# Side-chain replacements in a minibinder against a pyridoxamine 5'-phosphate oxidase family protein

The target is a pyridoxamine 5'-phosphate oxidase family protein from a Chloroflexota bacterium.

Target sequence: MRETAEELASLQALIDRSHRRTRPHMREIIHPGTYSLSAKQVVKLLDGMKTVAVAAPAPNGDPLVGPMDGWFLHGKFFFSSSADAIRVKGLRERPRASIAYFEGERFLITAHGHAELMFQGHPDVGEIDAIFRAHYDGSAFDWSDEGVYVRLDADRFFTYSRTPKEFPE

Starting binder: METPKELAERALDILKKEGVKGLREFFEKLGKEQPDLLGDVIHAFILAYNLSKNKKIKKLKEEIKAIFKEVREAVRKRNS

This is the structural model for those sequences.
Amino acid sequence: MRETAEELASLQALIDRSHRRTRPHMREIIHPGTYSLSAKQVVKLLDGMKTVAVAAPAPNGDPLVGPMDGWFLHGKFFFSSSADAIRVKGLRERPRASIAYFEGERFLITAHGHAELMFQGHPDVGEIDAIFRAHYDGSAFDWSDEGVYVRLDADRFFTYSRTPKEFPE
Amino acid sequence: METPKELAERALDILKKEGVKGLREFFEKLGKEQPDLLGDVIHAFILAYNLSKNKKIKKLKEEIKAIFKEVREAVRKRNS
């Protein structure tokens, strides 16, 4: 699944914007762009299912983090869950989440933003449901009314690699 | 304390060894003792179950769905 030129440009602008808000001290050490991954590199790197760390607030506000099966489509992270899962209960009240995918200093991707809960009937849910159905030979919606997909609409998106040239576009 | 993924893997093993009777007992106990984990464990179990190639347990999907519905209802009634 390949992002459109517009989706790639939007993701690249988000990455660039996020890096510009880095503290001045870190910019001097890292030099913007030198140790970062481009939107095209990110999309290629995140092709297929990846185990990602998802951080979200519990209903009481405590941070919860755990591994989830993640998908990157249209420049955004997705995962599945259940309406009665504690992370989803928390996201109903505080719809902010963060996702990380990394391998030591080889690369690091972090994204932060709004968590869009997509229950059955949501206008954008059909594509992610089809991808899950193909990969898992079934979908969250096949099992109960409790199934939900979550899209991260990121407002901050950071990339880092010690060796960015090793990552193809 | 076991994570939801670890609990789900144990539940899948129980299904393979003891069938739907063992699975029902597992999730009934989970719902009574750790109701806050039920949704996460069911979700993790569904992913593991879907990826399993075990043809014997794959025929049991509708019975398993019934178990989840019943256990979720019982938890809701206790906690409402």

All structures and outcomes here are predictions, with no affinity measurements behind them.

## I46A/N50W

In the starting design, the first incumbent, Ile46 and Asn50 of helix 3 rest against the target's Trp143 and Tyr136, respectively. Replacing both gives a variant that scores below it and cannot be placed reliably on the target. Alanine may leave a cavity, or tryptophan may crowd its site; the pair cannot tell us which.

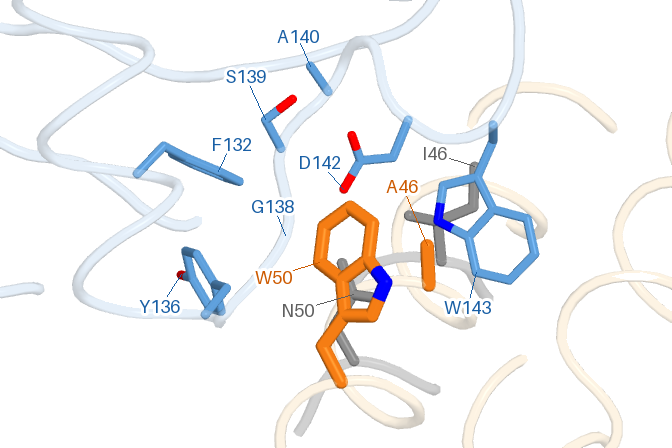
I46A/N50W near target Tyr136 and Trp143, with old side chains gray, new ones orange and target residues blue. Here and below, any dashes link polar atoms that lie close in one sampled model; only those that persist from model to model count as bonds in the text.

## K61Y

The binder's Lys61, on helix 4, lies against target Trp143. With tyrosine here, the variant scores about level with the incumbent, which stays. Tyr61 keeps the packing and adds a hydrogen bond to the backbone of target Asp142. Such a bond can bring little gain if it merely replaces one to water.

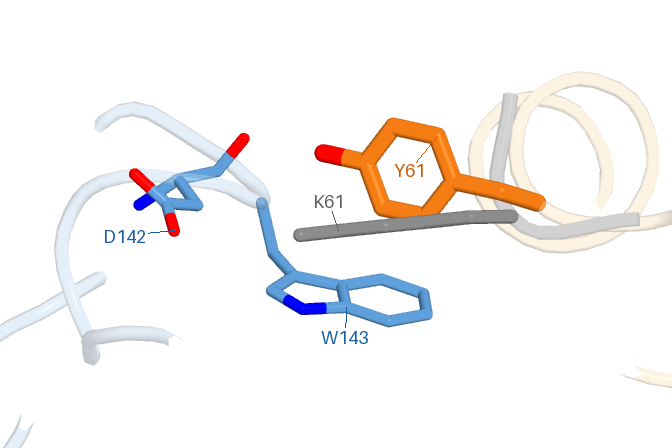
K61Y beside target Asp142 and Trp143.

## N50L

The binder's polar Asn50, next to target Tyr136, now changes alone. Leucine is predicted to stabilize the complex, and this variant becomes the incumbent. Leu50 touches both Tyr136 and the target's loop residue Gly138. A nonpolar group of similar size probably covers this surface without the cost of stripping water from an amide.

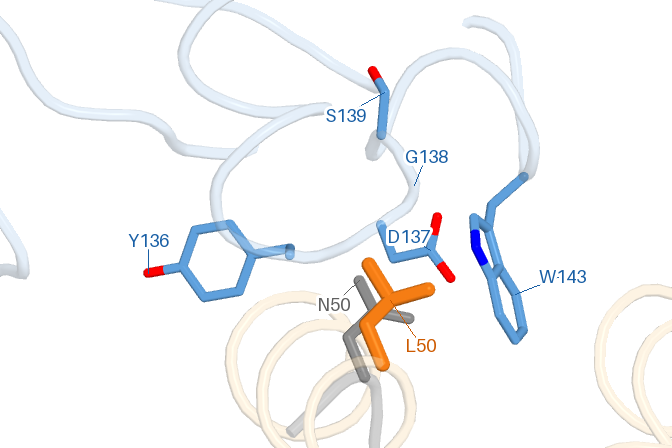
N50L near target Tyr136 and Gly138.

## F68K

Phe68 on the binder's helix 4 packs against target Trp143. The lysine variant scores far below the incumbent, and no trustworthy bound arrangement emerges. Trading a rigid ring for a flexible, charged chain probably dismantles part of the hydrophobic pocket that receives the tryptophan.

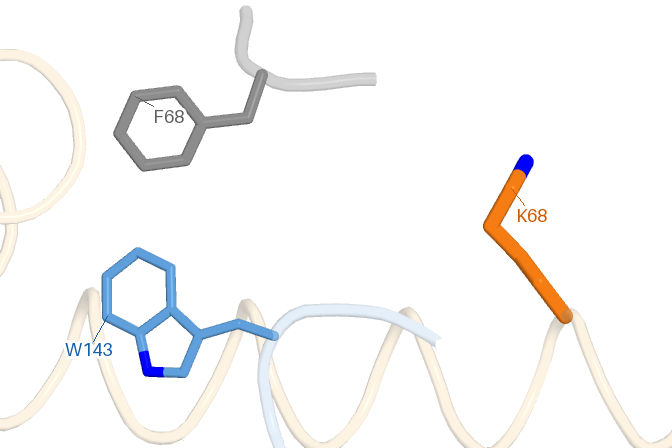
F68K by target Trp143, with the variant superimposed on the earlier design's pose.

## L51E/K61F

These replacements alter the binder's Leu51, which touches target Tyr136, and Lys61, which touches target Trp143. Together they are predicted to destabilize the complex severely, leaving its geometry uncertain. Because position 61 has already tolerated a ring, suspicion falls on the charge introduced at 51, though it is not tested alone.

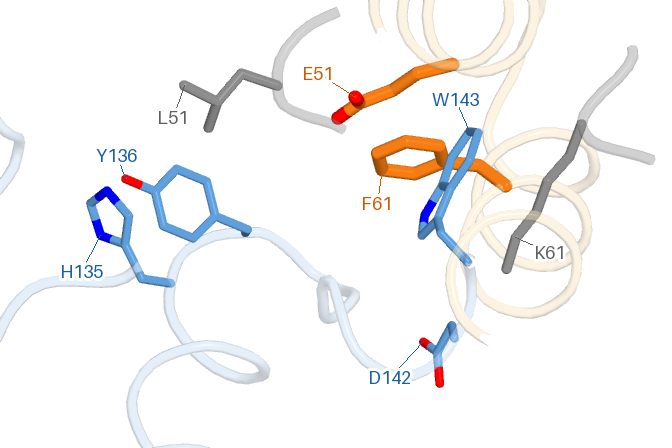
L51E/K61F near target Tyr136 and Trp143, overlaid on the earlier design's pose.

## R72L

Arg72, on the binder's helix 4, hydrogen-bonds to target Ser82 and Ser144, forms a salt bridge with Asp84 and leans on Glu146. Leucine in its place scores below the incumbent. Leu72 merely touches Asp84. The binder's Arg76 picks up a salt bridge to that aspartate and Leu50 reaches target Trp143, but these apparently cannot make up for arginine's polar network.

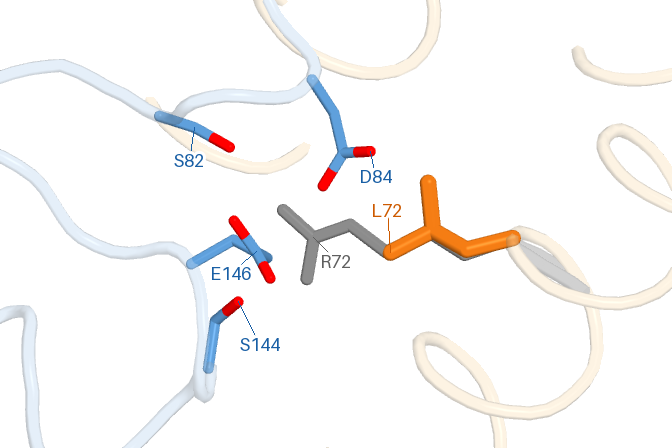
R72L among target Ser82, Asp84, Ser144 and Glu146.

## I46W

Here the binder's Ile46, a neighbor of target Trp143, becomes tryptophan. The replacement is predicted to destabilize the complex. Trp46 still meets Trp143, and binder Leu50 now does too, but the binder's Tyr49, Ile64 and Phe68 all lose touch with it. The larger side chain seems to push the target's ring out of its seat.

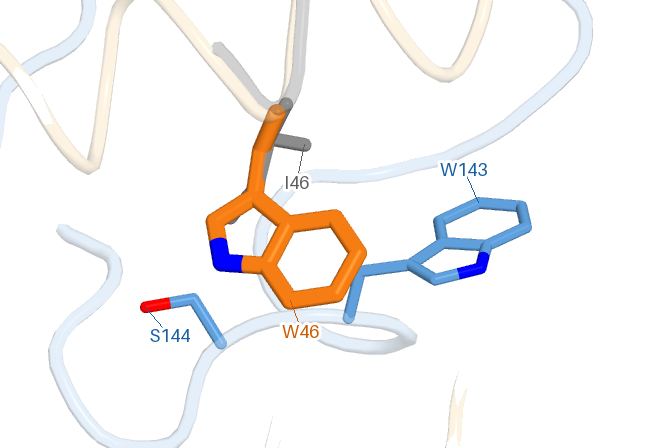
I46W next to target Trp143 and Ser144.

## D40I/F68P

In the incumbent, Asp40 of helix 3 only grazes target Ser81, Ala85 and Arg87, while Phe68 sits against target Trp143. The double variant scores far lower, with no dependable placement on the target. Proline removes the ring and may distort helix 4, a plausible cause, although losing the acid near Arg87 could contribute.

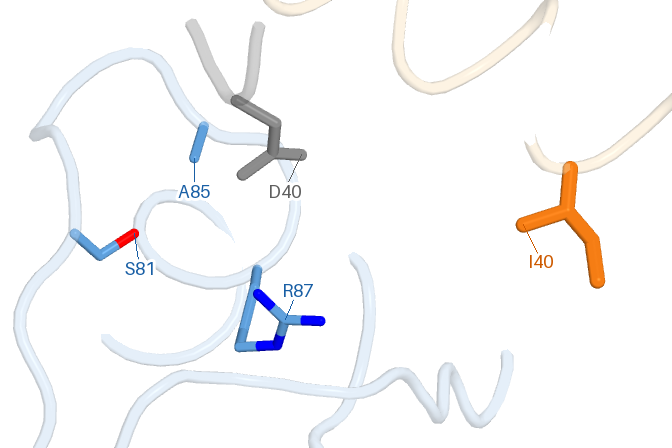
D40I near target Ser81, Ala85 and Arg87, with the variant laid over the earlier design's pose.

## L50P/L51F

The binder's Leu50 and Leu51 both contact target Tyr136, and Leu50 also reaches Gly138. Replacing the pair leaves the predicted stability essentially unchanged, so the incumbent stands. Pro50 keeps Tyr136 but gives up Gly138, while Phe51 touches Tyr136 and extends to target His135. A gain may offset a loss, and proline is tolerated surprisingly well for a helical site.

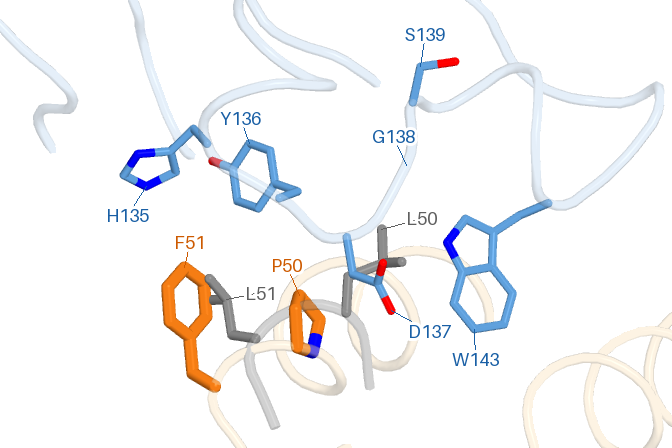
L50P/L51F near target His135, Tyr136 and Gly138.

## K59E

Lys59 on the binder's helix 4 has no lasting contact with the target. Reversing its charge gives a variant that scores above the incumbent and takes over. Glu59 makes no steady contact either, but binder Asp40 now packs against target Ala85, and binder His43 hydrogen-bonds to the backbone of target Ser81. The effect is presumably indirect, perhaps through charge balance along a lysine-rich helix.

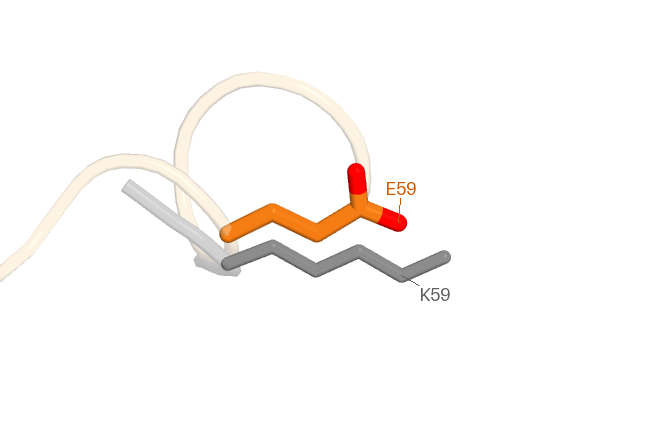
K59E, with no target residue near enough to show.

## D40H/L50F/R72M

The binder's Asp40 now touches target Ala85 and pairs with Arg87. Binder Leu50 covers target Tyr136 and Gly138, and binder Arg72 engages target Ser82, Asp84, Ser144 and Glu146. Replacing all three is predicted to destabilize the complex greatly, and no convincing bound structure results. Removing charged partners for Arg87 and Asp84 is a likely cause, but the bulkier Phe50 may share the blame.

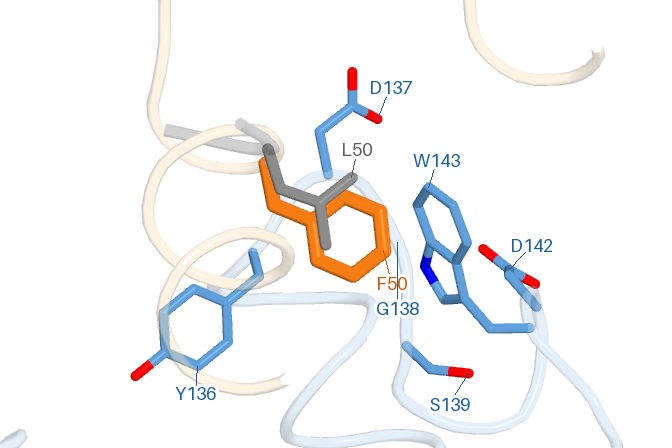
L50F near target Tyr136, Gly138 and Trp143.

## L47K/Y49W/L60Q

On helix 3, the binder's Leu47 touches target Tyr136 and its Tyr49 touches target Trp143; Leu60 on helix 4 has no regular target partner. This variant scores above the incumbent and replaces it.

Lys47 lies along target Phe132, Tyr136 and Asp69, forming a salt bridge with the last. Lysine may suit the site because its hydrocarbon stem packs against rings while its tip reaches an acid. Trp49 stays on Trp143, and Gln60 remains off the interface. The gain comes despite binder Asp40 leaving target Ala85 and binder His43 losing its bonds to the backbone of target Ser80 and Ser81. No single replacement can be credited.

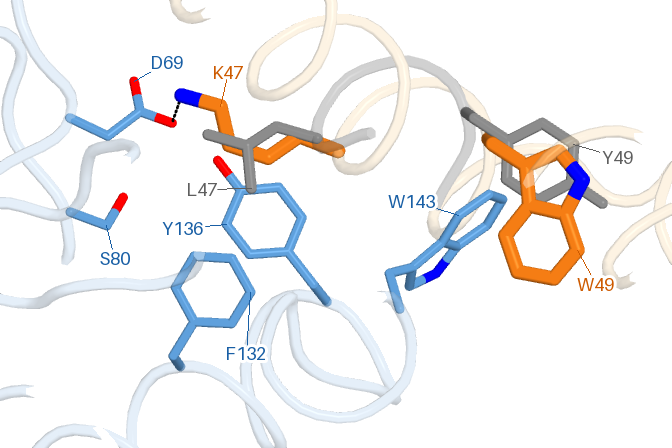
L47K/Y49W with target Asp69, Phe132, Tyr136 and Trp143.

## F68Y

This replacement adds just a hydroxyl to the binder's Phe68, which rests on target Trp143. The variant scores far below the incumbent. Tyr68 only brushes target Trp143 and Ser144. Binder Lys47 stops packing on target Asp69 and binder Arg72 loses its bond to target Ser82, although binder Arg76 gains a salt bridge with target Asp84. As with lysine, the site appears to reject a polar group on a longer side chain.

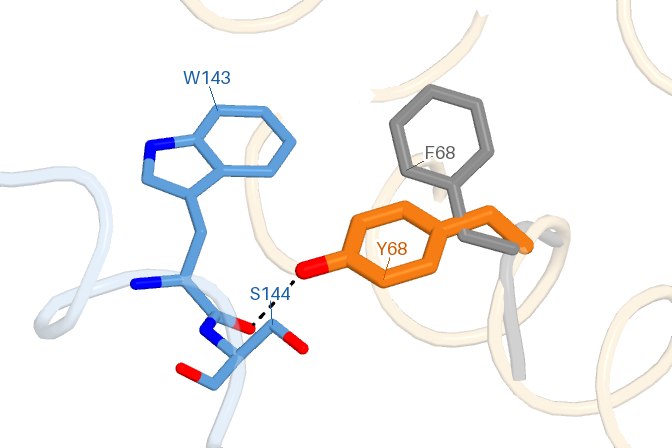
F68Y beside target Trp143 and Ser144.

## R72H

The incumbent's Arg72 hydrogen-bonds to target Ser82, pairs with Asp84 and touches Glu146. Histidine is predicted to destabilize the complex. His72 packs against Asp84 and hydrogen-bonds to it, but forms no salt bridge. The binder's His43 and Ile46 pick up target Ser82 and Glu146, respectively, while its Arg76 loses the salt bridge to Glu146. Like leucine, histidine probably lacks the reach and steady positive charge this acidic patch favors.

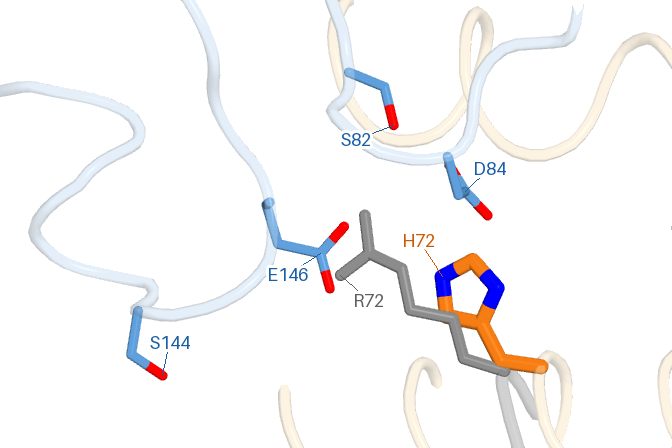
R72H among target Ser82, Asp84, Ser144 and Glu146.

## D36V/I46F/W49L

Asp36 on the binder's helix 3 touches target Ile86, while Ile46 and Trp49 flank target Trp143. With all three replaced, the variant falls far below the incumbent. Val36 and Leu49 keep the same partners, and Phe46 spreads across target Phe132, Ala140 and Trp143. However, binder Phe68 loses Trp143, binder Lys47 no longer packs on target Asp69, and binder Arg76 loses its salt bridge to target Glu146. The echo of I46W suggests crowding at 46, though the other replacements may matter.

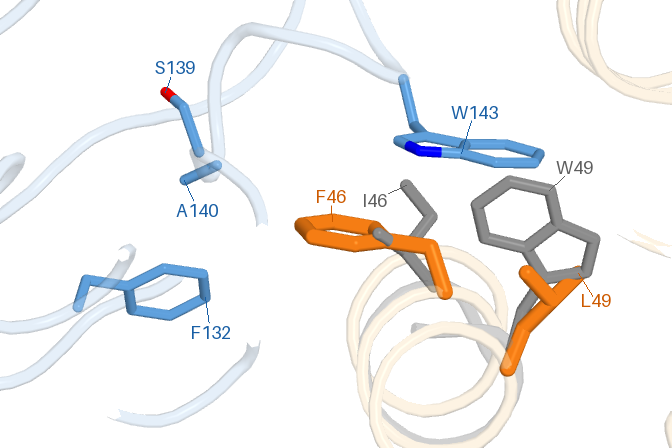
I46F/W49L near target Phe132, Ala140 and Trp143.

## K47L/K61E

The binder's Lys47, which spans target Asp69, Phe132 and Tyr136, reverts to leucine, and its Lys61, against target Trp143, becomes glutamate. The pair is predicted to destabilize the complex sharply. Leu47 retains only Tyr136, while Glu61 still touches Trp143. Binder Lys5 takes up a salt bridge with Asp69, and binder His43 regains its bonds to the backbone of target Ser80 and Ser81, without rescuing the variant. Losing Lys47 probably hurts, but so might placing an acid near target Asp142.

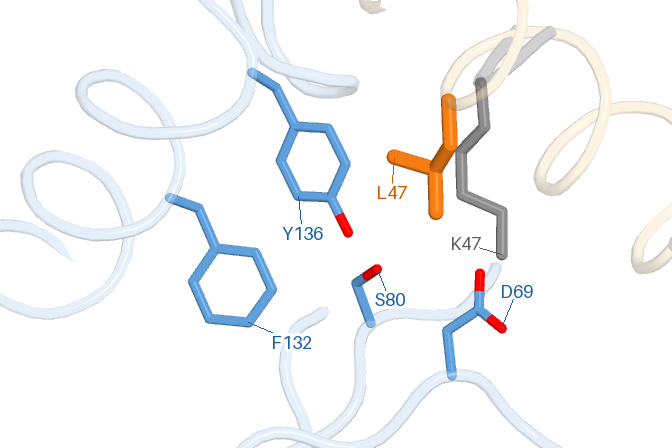
K47L with target Asp69, Phe132 and Tyr136.

## A66K/K77A

Neither Ala66 nor Lys77, both on the binder's helix 4, contacts the target consistently. The variant scores above the incumbent and succeeds it. The new residues have no steady target partners either, so contacts do not explain the gain; a change in the helix's own stability is one possibility.

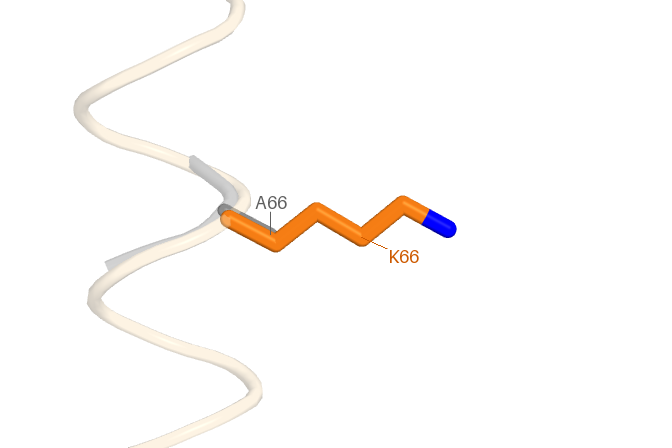
A66K, with no target residue close enough to draw.

## The resulting design

The best design carries L47K/Y49W/N50L/K59E/L60Q/A66K/K77A. It scores far above the starting binder, and its interface is predicted with confidence.

Final binder: METPKELAERALDILKKEGVKGLREFFEKLGKEQPDLLGDVIHAFIKAWLLSKNKKIKEQKEEIKKIFKEVREAVRARNS

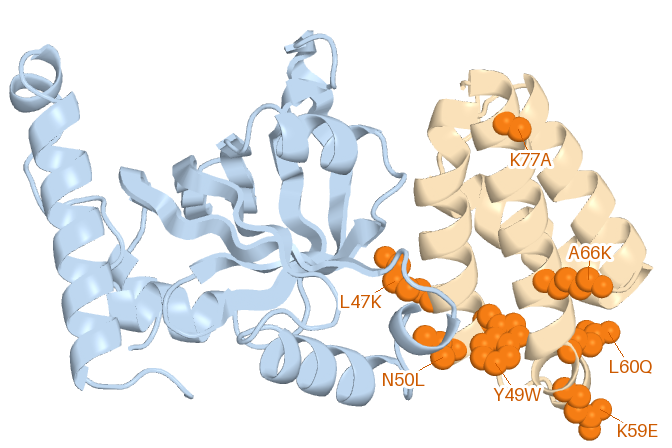
The whole final complex, with the target pale blue, the binder pale orange and side chains that differ from the start as orange spheres.

## What the predictions favor against this target

The predictions favor a snug pocket around target Trp143, built from the binder's Ile46, Trp49, Ile64 and Phe68 together with Lys61 and Lys65, the latter also hydrogen-bonding to the backbone of target Asp142. Phenylalanine at 68 and the moderate size of isoleucine at 46 look especially important, whereas 61 also accepts tyrosine.

Around target Tyr136, they favor nonpolar side chains at binder positions 50 and 51. Leucine at 50 improves on asparagine by itself. Lysine at 47, reaching target Asp69, also looks useful, though it is only tested alongside other replacements.

On the polar side, the favored design keeps binder Arg72 against target Ser82 and Asp84, binder Arg76 against target Glu146, and binder Asp40 against target Arg87. The binder's His43 meets target Ser80 and Ser81, and its Asp36 touches target Ile86.

The predictions argue against a polar group at 68, a large ring at 46, a short or uncharged residue at 72 and, less certainly, an acid at 51. Positions away from the interface can help, while a new contact may be worth little if it displaces the packing around Trp143.